# Reading a minibinder's interface with a CheY-like response regulator

The starting design is an 82-residue minibinder that rests its first and fourth helices against a two-component response regulator of the CheY subfamily from Moorena. The target sequence may represent a single domain of that protein.

Target sequence: MGINLDHEFIKPGAMNKTILLIENDKVLRSNFSDLLELEGFNVLTSDDGWLGLNLAKVVRPDLIICEINIPSLDGYELLQILRDRLKTAKTPFIFLTSQSKEDGYARAKELGANDYLTKPVDSRELLAAINQQLRILPLTSNRA

Starting binder: MTLTPEQREARKERRKRRYARQAAMLAPLFGERAEEVVELMARYLDAPPEEREGLKRRALDKSPQNVYVQRYLRQLDEVVAE

Binder helix 1 runs from the target's acidic Asp34 and Glu37, across the strand formed by Val43 to Ser46, to its nonpolar Leu55 and Val58. Helix 4 meets the same strand and the target's Lys26, Arg29, Asp48, Leu51 and Asn54. All structures and binding outcomes here come from computational prediction, with nothing measured.

Each trial makes a change to the reference, meaning the best binder so far, and is compared with it.

## The strand and the surface around target Leu51

Problem: Binder Arg71, on helix 4, forms a salt bridge with target Asp48 and lies against Leu51. What does p.Arg71Phe do?

Solution: Predicted binding is about the same, and the reference stands. The ring settles against target Trp50, while binder Arg11 gains a hydrogen bond to target Asn31. These contacts may roughly repay those lost.

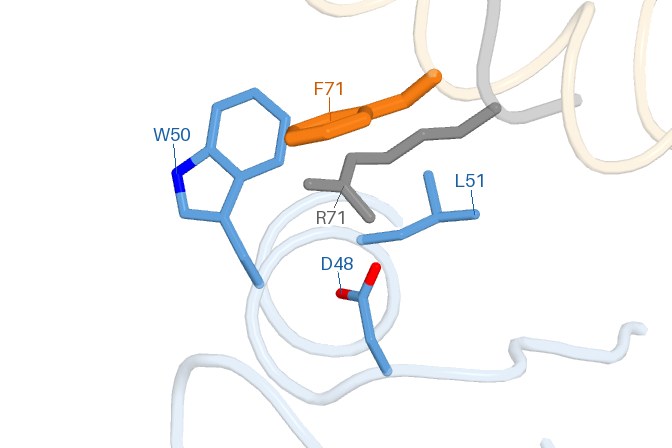
The p.Arg71Phe change with target Asp48, Trp50 and Leu51, showing the old side chain in gray, the new in orange and target residues in blue. Throughout, dashed lines are the polar contacts of just the one model drawn; the text counts only contacts that most of the models share.

Problem: On helix 1, binder Tyr19 hydrogen-bonds to target Thr45. How does p.Tyr19Ala fare?

Solution: It is predicted to strengthen binding and enters the reference. Ala19 has no steady target contact, but binder Gln22 now bonds to Thr45. Binder Arg15 gains a bond to target Asn31, and binder Gln75 switches backbone partners from target Thr45 to Asp47. Removing the ring may give Gln22 better access to the strand.

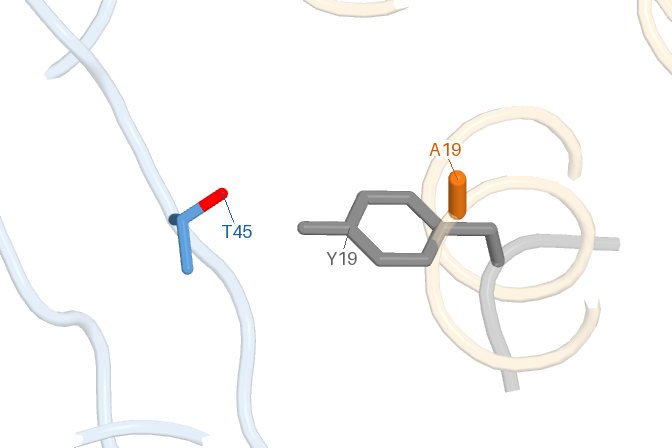
The p.Tyr19Ala change beside target Thr45.

Problem: Binder Leu26 rests against target Leu55. What follows from p.Leu26Ala?

Solution: Predicted affinity increases, so Ala26 is kept. It only grazes Leu55, which binder Leu29 now covers, and binder Arg71 gains a salt bridge to target Asp47. Although some backbone hydrogen bonds disappear, the smaller residue may let the helices seat better.

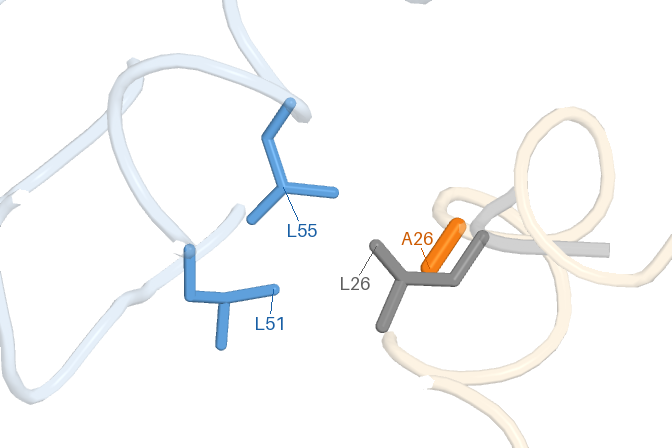
The p.Leu26Ala change with target Leu51 and Leu55.

Problem: Binder Arg71 now pairs with target Asp47 and Asp48 and touches Leu51. What is the effect of p.Arg71Ala?

Solution: The result is a predicted gain, and it is carried forward. Ala71 hardly reaches Leu51, but binder Arg74 takes over the salt bridges and binder Gln75 gains a hydrogen bond to target Thr45. Alanine perhaps makes room for this handover, which does not appear in the earlier phenylalanine variant.

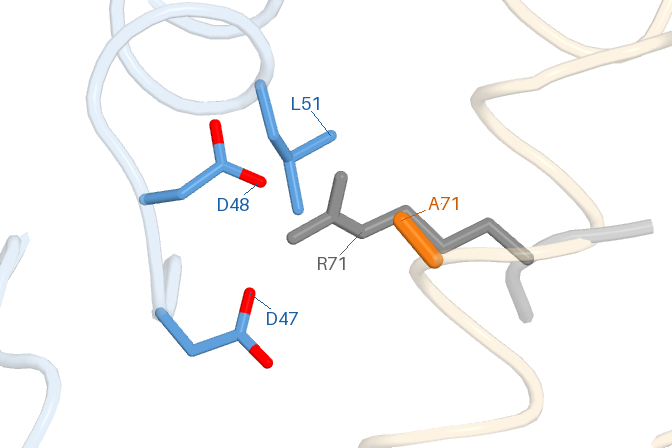
The p.Arg71Ala change with target Asp47, Asp48 and Leu51.

## Acidic residues on binder helices 2 and 4

Problem: Binder Asp46, on helix 2, has no lasting contact with the target. What does p.Asp46Met do?

Solution: Predicted affinity is essentially unchanged, and Asp46 stays. Methionine finds no partner either, probably because the position is too far from the interface.

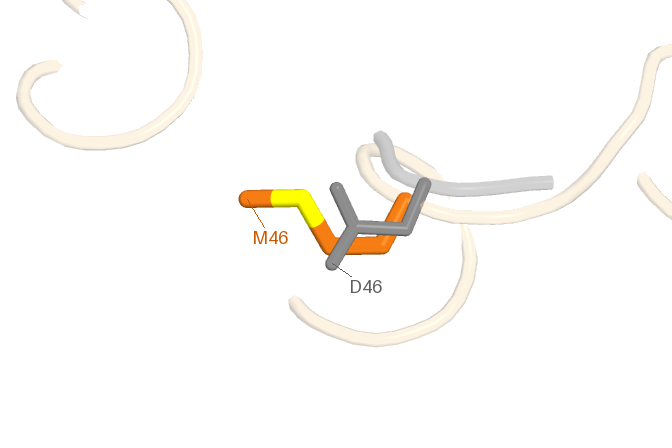
The p.Asp46Met change, with no target residue near enough to draw.

Problem: Binder Glu78 touches target Lys26 and forms a salt bridge with Arg29, while lying near the like charge of Asp47. How does p.Glu78Met compare?

Solution: It is predicted to weaken binding and is dropped. Methionine still touches Lys26, but the salt bridge goes, and binder Gln75 loses contacts with target Thr45 and Asp47. Pairing with Arg29 seems to outweigh any repulsion from Asp47.

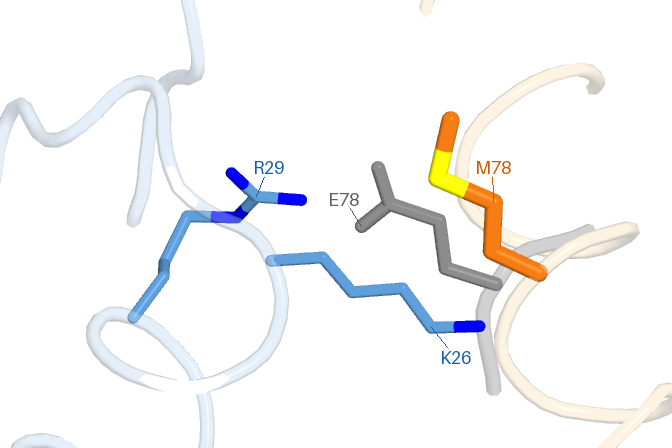
The p.Glu78Met change with target Lys26 and Arg29.

## The target strand at Val43 to Thr45

Problem: Binder Gln22 lies against target Val43 and Leu44, hydrogen-bonding to Thr45 and the Val43 backbone. What happens with p.Gln22Val?

Solution: Predicted binding is far weaker, and Gln22 stays. Valine retains only the Leu44 contact. Its side chain cannot form hydrogen bonds, which likely leaves the strand's polar groups unsatisfied.

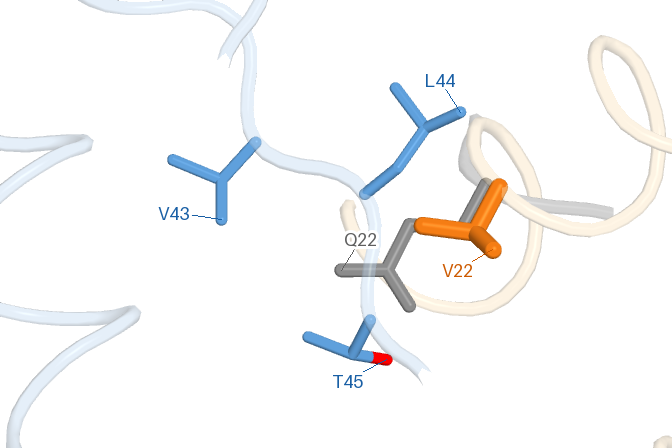
The p.Gln22Val change with target Val43, Leu44 and Thr45.

Problem: Starting from the same strand contacts, what does p.Gln22Lys do?

Solution: It brings a large predicted loss and is discarded. Lysine still touches target Val43 and Leu44, but trades the strand hydrogen bonds for a bond to Ser33 and a salt bridge with Glu37. Binder Arg15 and Arg18 also lose contacts. A new charge pair apparently cannot replace bonding to the strand.

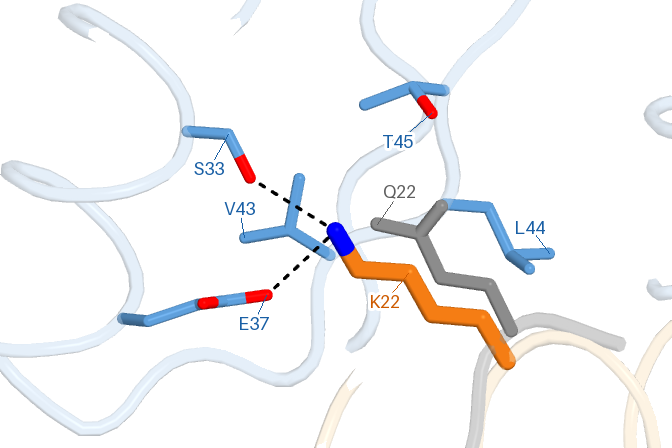
The p.Gln22Lys change with target Ser33, Glu37 and Val43 to Thr45.

Problem: How does p.Gln22Arg fare in place of that strand-bonded glutamine?

Solution: Predicted affinity decreases, so the reference holds. Like lysine, arginine engages target Ser33 and Glu37, but it also keeps the Val43 backbone bond and lies against Val43 and Thr45. That partial hold on the strand may explain why the loss is smaller than with lysine or valine.

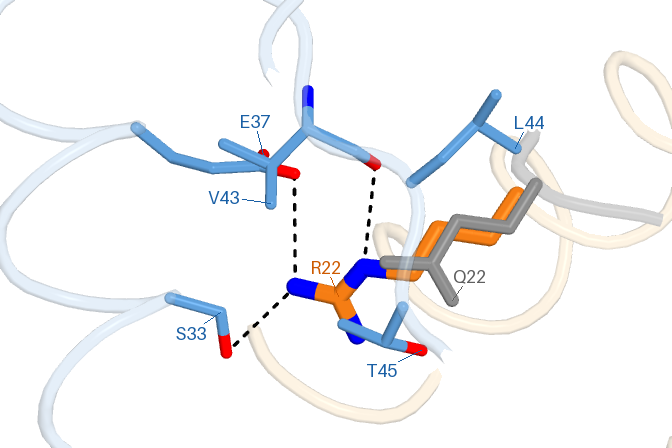
The p.Gln22Arg change with target Ser33, Glu37 and Val43 to Thr45.

## The target helix bearing Asp34 and Glu37

Problem: Binder Arg15 makes a hydrogen bond to target Asn31 and a salt bridge with Asp34. What follows from p.Arg15Met?

Solution: The change is predicted to diminish binding sharply and is not kept. Methionine merely brushes target Ser30, and binder Gln75 loses its bond to target Thr45. Binder Arg14 picks up Asp34, yet that seems a poor substitute for a charged hydrogen-bond donor at position 15.

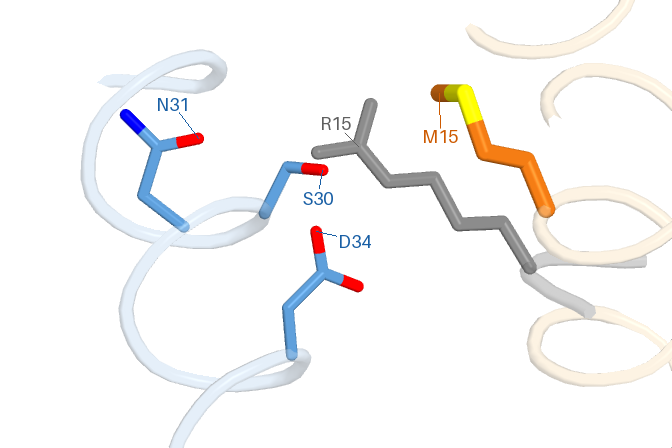
The p.Arg15Met change with target Ser30, Asn31 and Asp34.

Problem: Binder Arg14 makes only glancing contact with target Asp34 and Glu37. What does p.Arg14Tyr do?

Solution: Predicted binding is weaker, and Arg14 remains. Tyrosine leans on Glu37 and hydrogen-bonds to it, while binder Arg18 loses its salt bridge to that residue. The ring may be displacing a more valuable interaction.

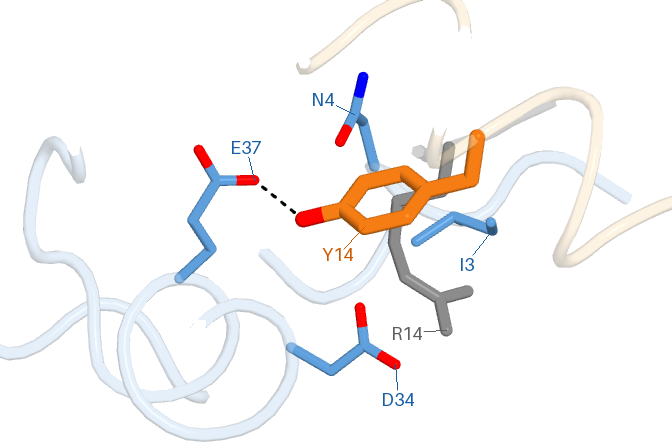
The p.Arg14Tyr change with target Ile3, Asn4, Asp34 and Glu37.

## Target Leu51 and Leu55

Problem: Binder Tyr72, on helix 4, sits against target Leu51. What is the effect of p.Tyr72Phe?

Solution: It is predicted to boost binding and joins the reference. Phe72 reaches target Leu55 as well as Leu51, and binder Gln22 and Gln75 gain hydrogen bonds to the target's Thr45 backbone. Without its hydroxyl, the ring probably suits this nonpolar patch better and lets its neighbors settle onto the strand.

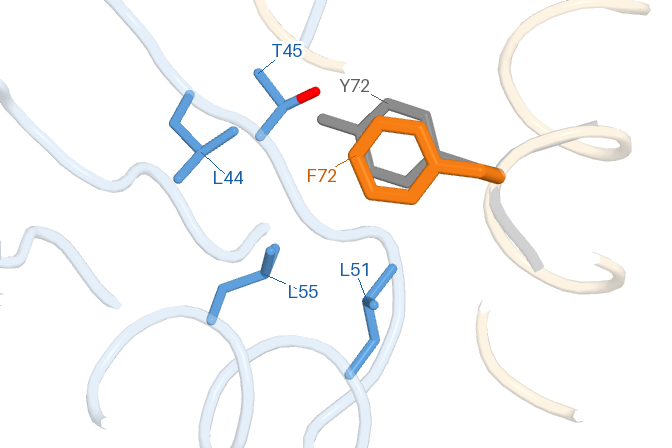
The p.Tyr72Phe change with target Leu44, Thr45, Leu51 and Leu55.

## The backbone of the target strand

Problem: Binder Gln22 now bonds to the backbone of target Val43 and Thr45 and to the Thr45 side chain, while touching Val43 and Leu44. How does p.Gln22Lys fare in this setting?

Solution: Predicted affinity again decreases steeply, and the reference stands. Lysine keeps the nonpolar contacts and bonds to target Ser33, but makes no hydrogen bond to the strand, which is the likely cause.

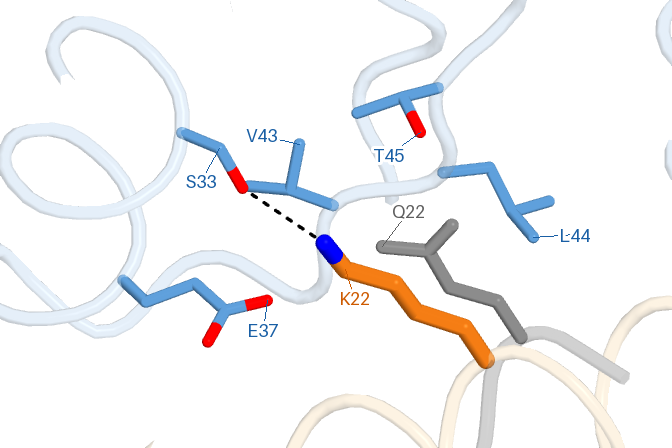
The p.Gln22Lys change with target Ser33, Glu37, Val43, Leu44 and Thr45.

Problem: From those same glutamine contacts, what happens with p.Gln22Asn?

Solution: Predicted binding holds about level, so Gln22 stays. Asparagine lacks the bond to the target's Thr45 side chain but preserves the backbone bonds and the Leu44 contact. Binder Arg21 also gains a bond to target Asn42. Together, the variants suggest that an amide pairing with the backbone matters more than its exact length.

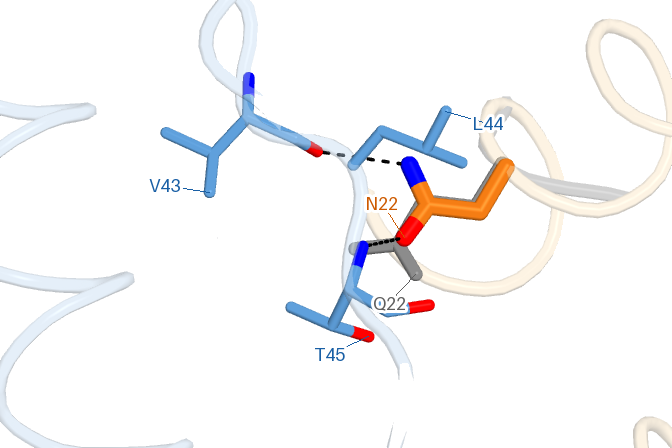
The p.Gln22Asn change with target Val43, Leu44 and Thr45.

## Target Ser33, Asp34 and Glu37

Problem: Binder Arg18 forms salt bridges with target Asp34 and Glu37 and lies along Ser33 and Glu37. What does p.Arg18Gln do?

Solution: The outcome is a predicted loss, and Arg18 is retained. Glutamine hydrogen-bonds to the same acids, but neutral bonds probably offer less than charge pairing on so negative a surface. Binder Gln75 also loses a bond to target Thr45.

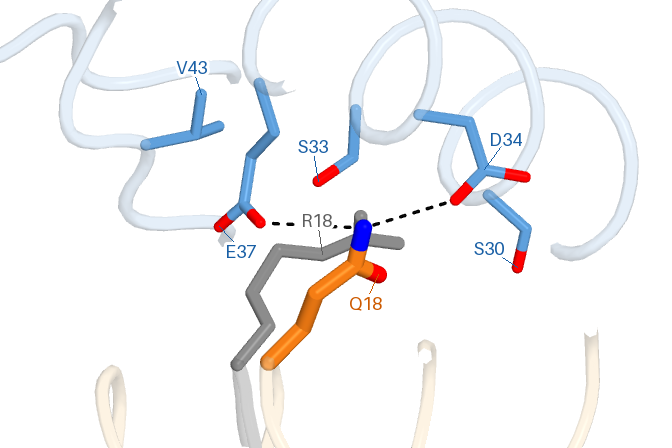
The p.Arg18Gln change with target Ser30, Ser33, Asp34, Glu37 and Val43.

## The surface around target Leu44

Problem: Binder Met25, on helix 1, rests on target Leu44. How does p.Met25Leu compare?

Solution: It is predicted to weaken binding and is set aside. Leucine misses Leu44 and only skims target Val59, while binder Gln75 loses its bond to the target's Thr45 backbone. The branched side chain may lack methionine's reach.

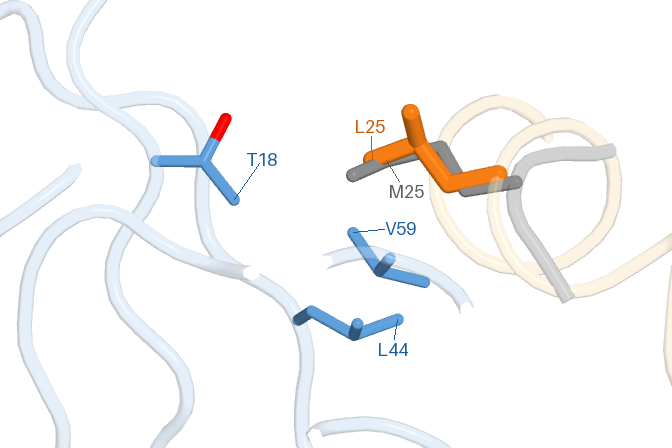
The p.Met25Leu change with target Thr18, Leu44 and Val59.

Problem: With binder Met25 still on target Leu44, what follows from p.Met25Ile?

Solution: Predicted affinity decreases, leaving the reference as it is. Isoleucine meets target Val59 instead, and binder Gln22 and Gln75 lose their bonds to the target's Thr45 backbone. The shifted contact may disturb how the binder sits on the strand.

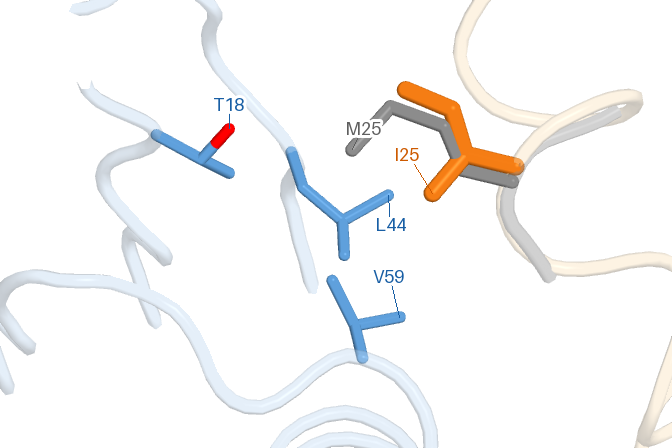
The p.Met25Ile change with target Thr18, Leu44 and Val59.

Problem: What happens when p.Met25Phe replaces the methionine beside target Leu44 with an aromatic residue?

Solution: Predicted binding is weaker, and Met25 stays. The ring lies against target Asn42, and binder Gln22 and Gln75 again lose the Thr45 backbone. Every replacement tried here gives up Leu44, suggesting that methionine's slim, flexible shape matters beyond its nonpolar character.

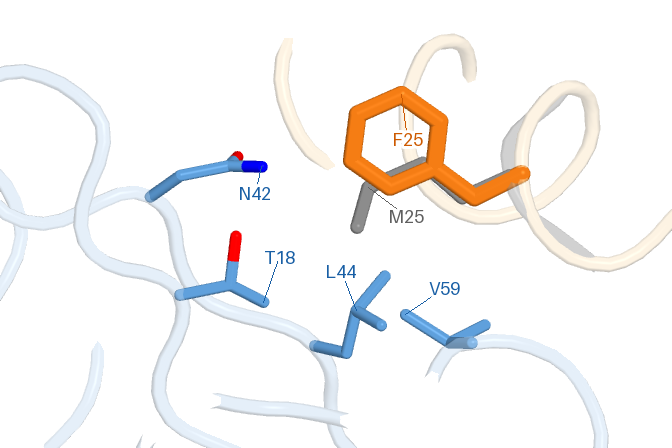
The p.Met25Phe change with target Thr18, Asn42, Leu44 and Val59.

## The whole interface

The best design overall carries p.Tyr19Ala + p.Leu26Ala + p.Arg71Ala + p.Tyr72Phe. Its predicted binding is far stronger than that of the start, and its interface is modelled with confidence.

Final binder: MTLTPEQREARKERRKRRAARQAAMAAPLFGERAEEVVELMARYLDAPPEEREGLKRRALDKSPQNVYVQAFLRQLDEVVAE

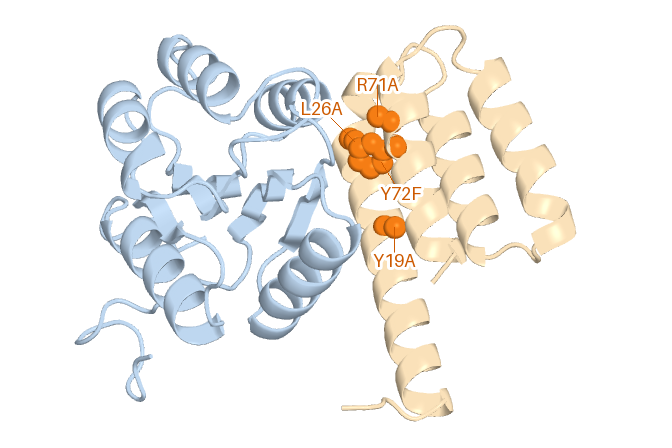
The final complex, with the target in pale blue, the binder in pale orange and side chains that differ from the start as orange spheres.

Against the target's Val43 to Thr45 strand, the predictions favor amide side chains: glutamine or asparagine at binder position 22, accompanied by Gln75. Around that center they favor complementary charges, with binder Arg15 and Arg18 facing the target's Asp34 and Glu37 patch, Arg74 facing target Asp47 and Asp48, and Glu78 facing target Arg29.

On the nonpolar surface, they favor a flexible Met25 against target Leu44 and Phe72 against target Leu51 and Leu55. Binder Pro28, Leu29 and Tyr68 extend this contact area, though no trial changes them. Alanine is favored at binder positions 19, 26 and 71, apparently because it leaves neighbors room to engage.

The predictions argue against neutralizing binder Arg15, Arg18 or Glu78, placing valine or a positive charge at 22, and using branched or aromatic residues at 25. They also disfavor a new contact that costs a neighbor its salt bridge, as tyrosine at 14 appears to do.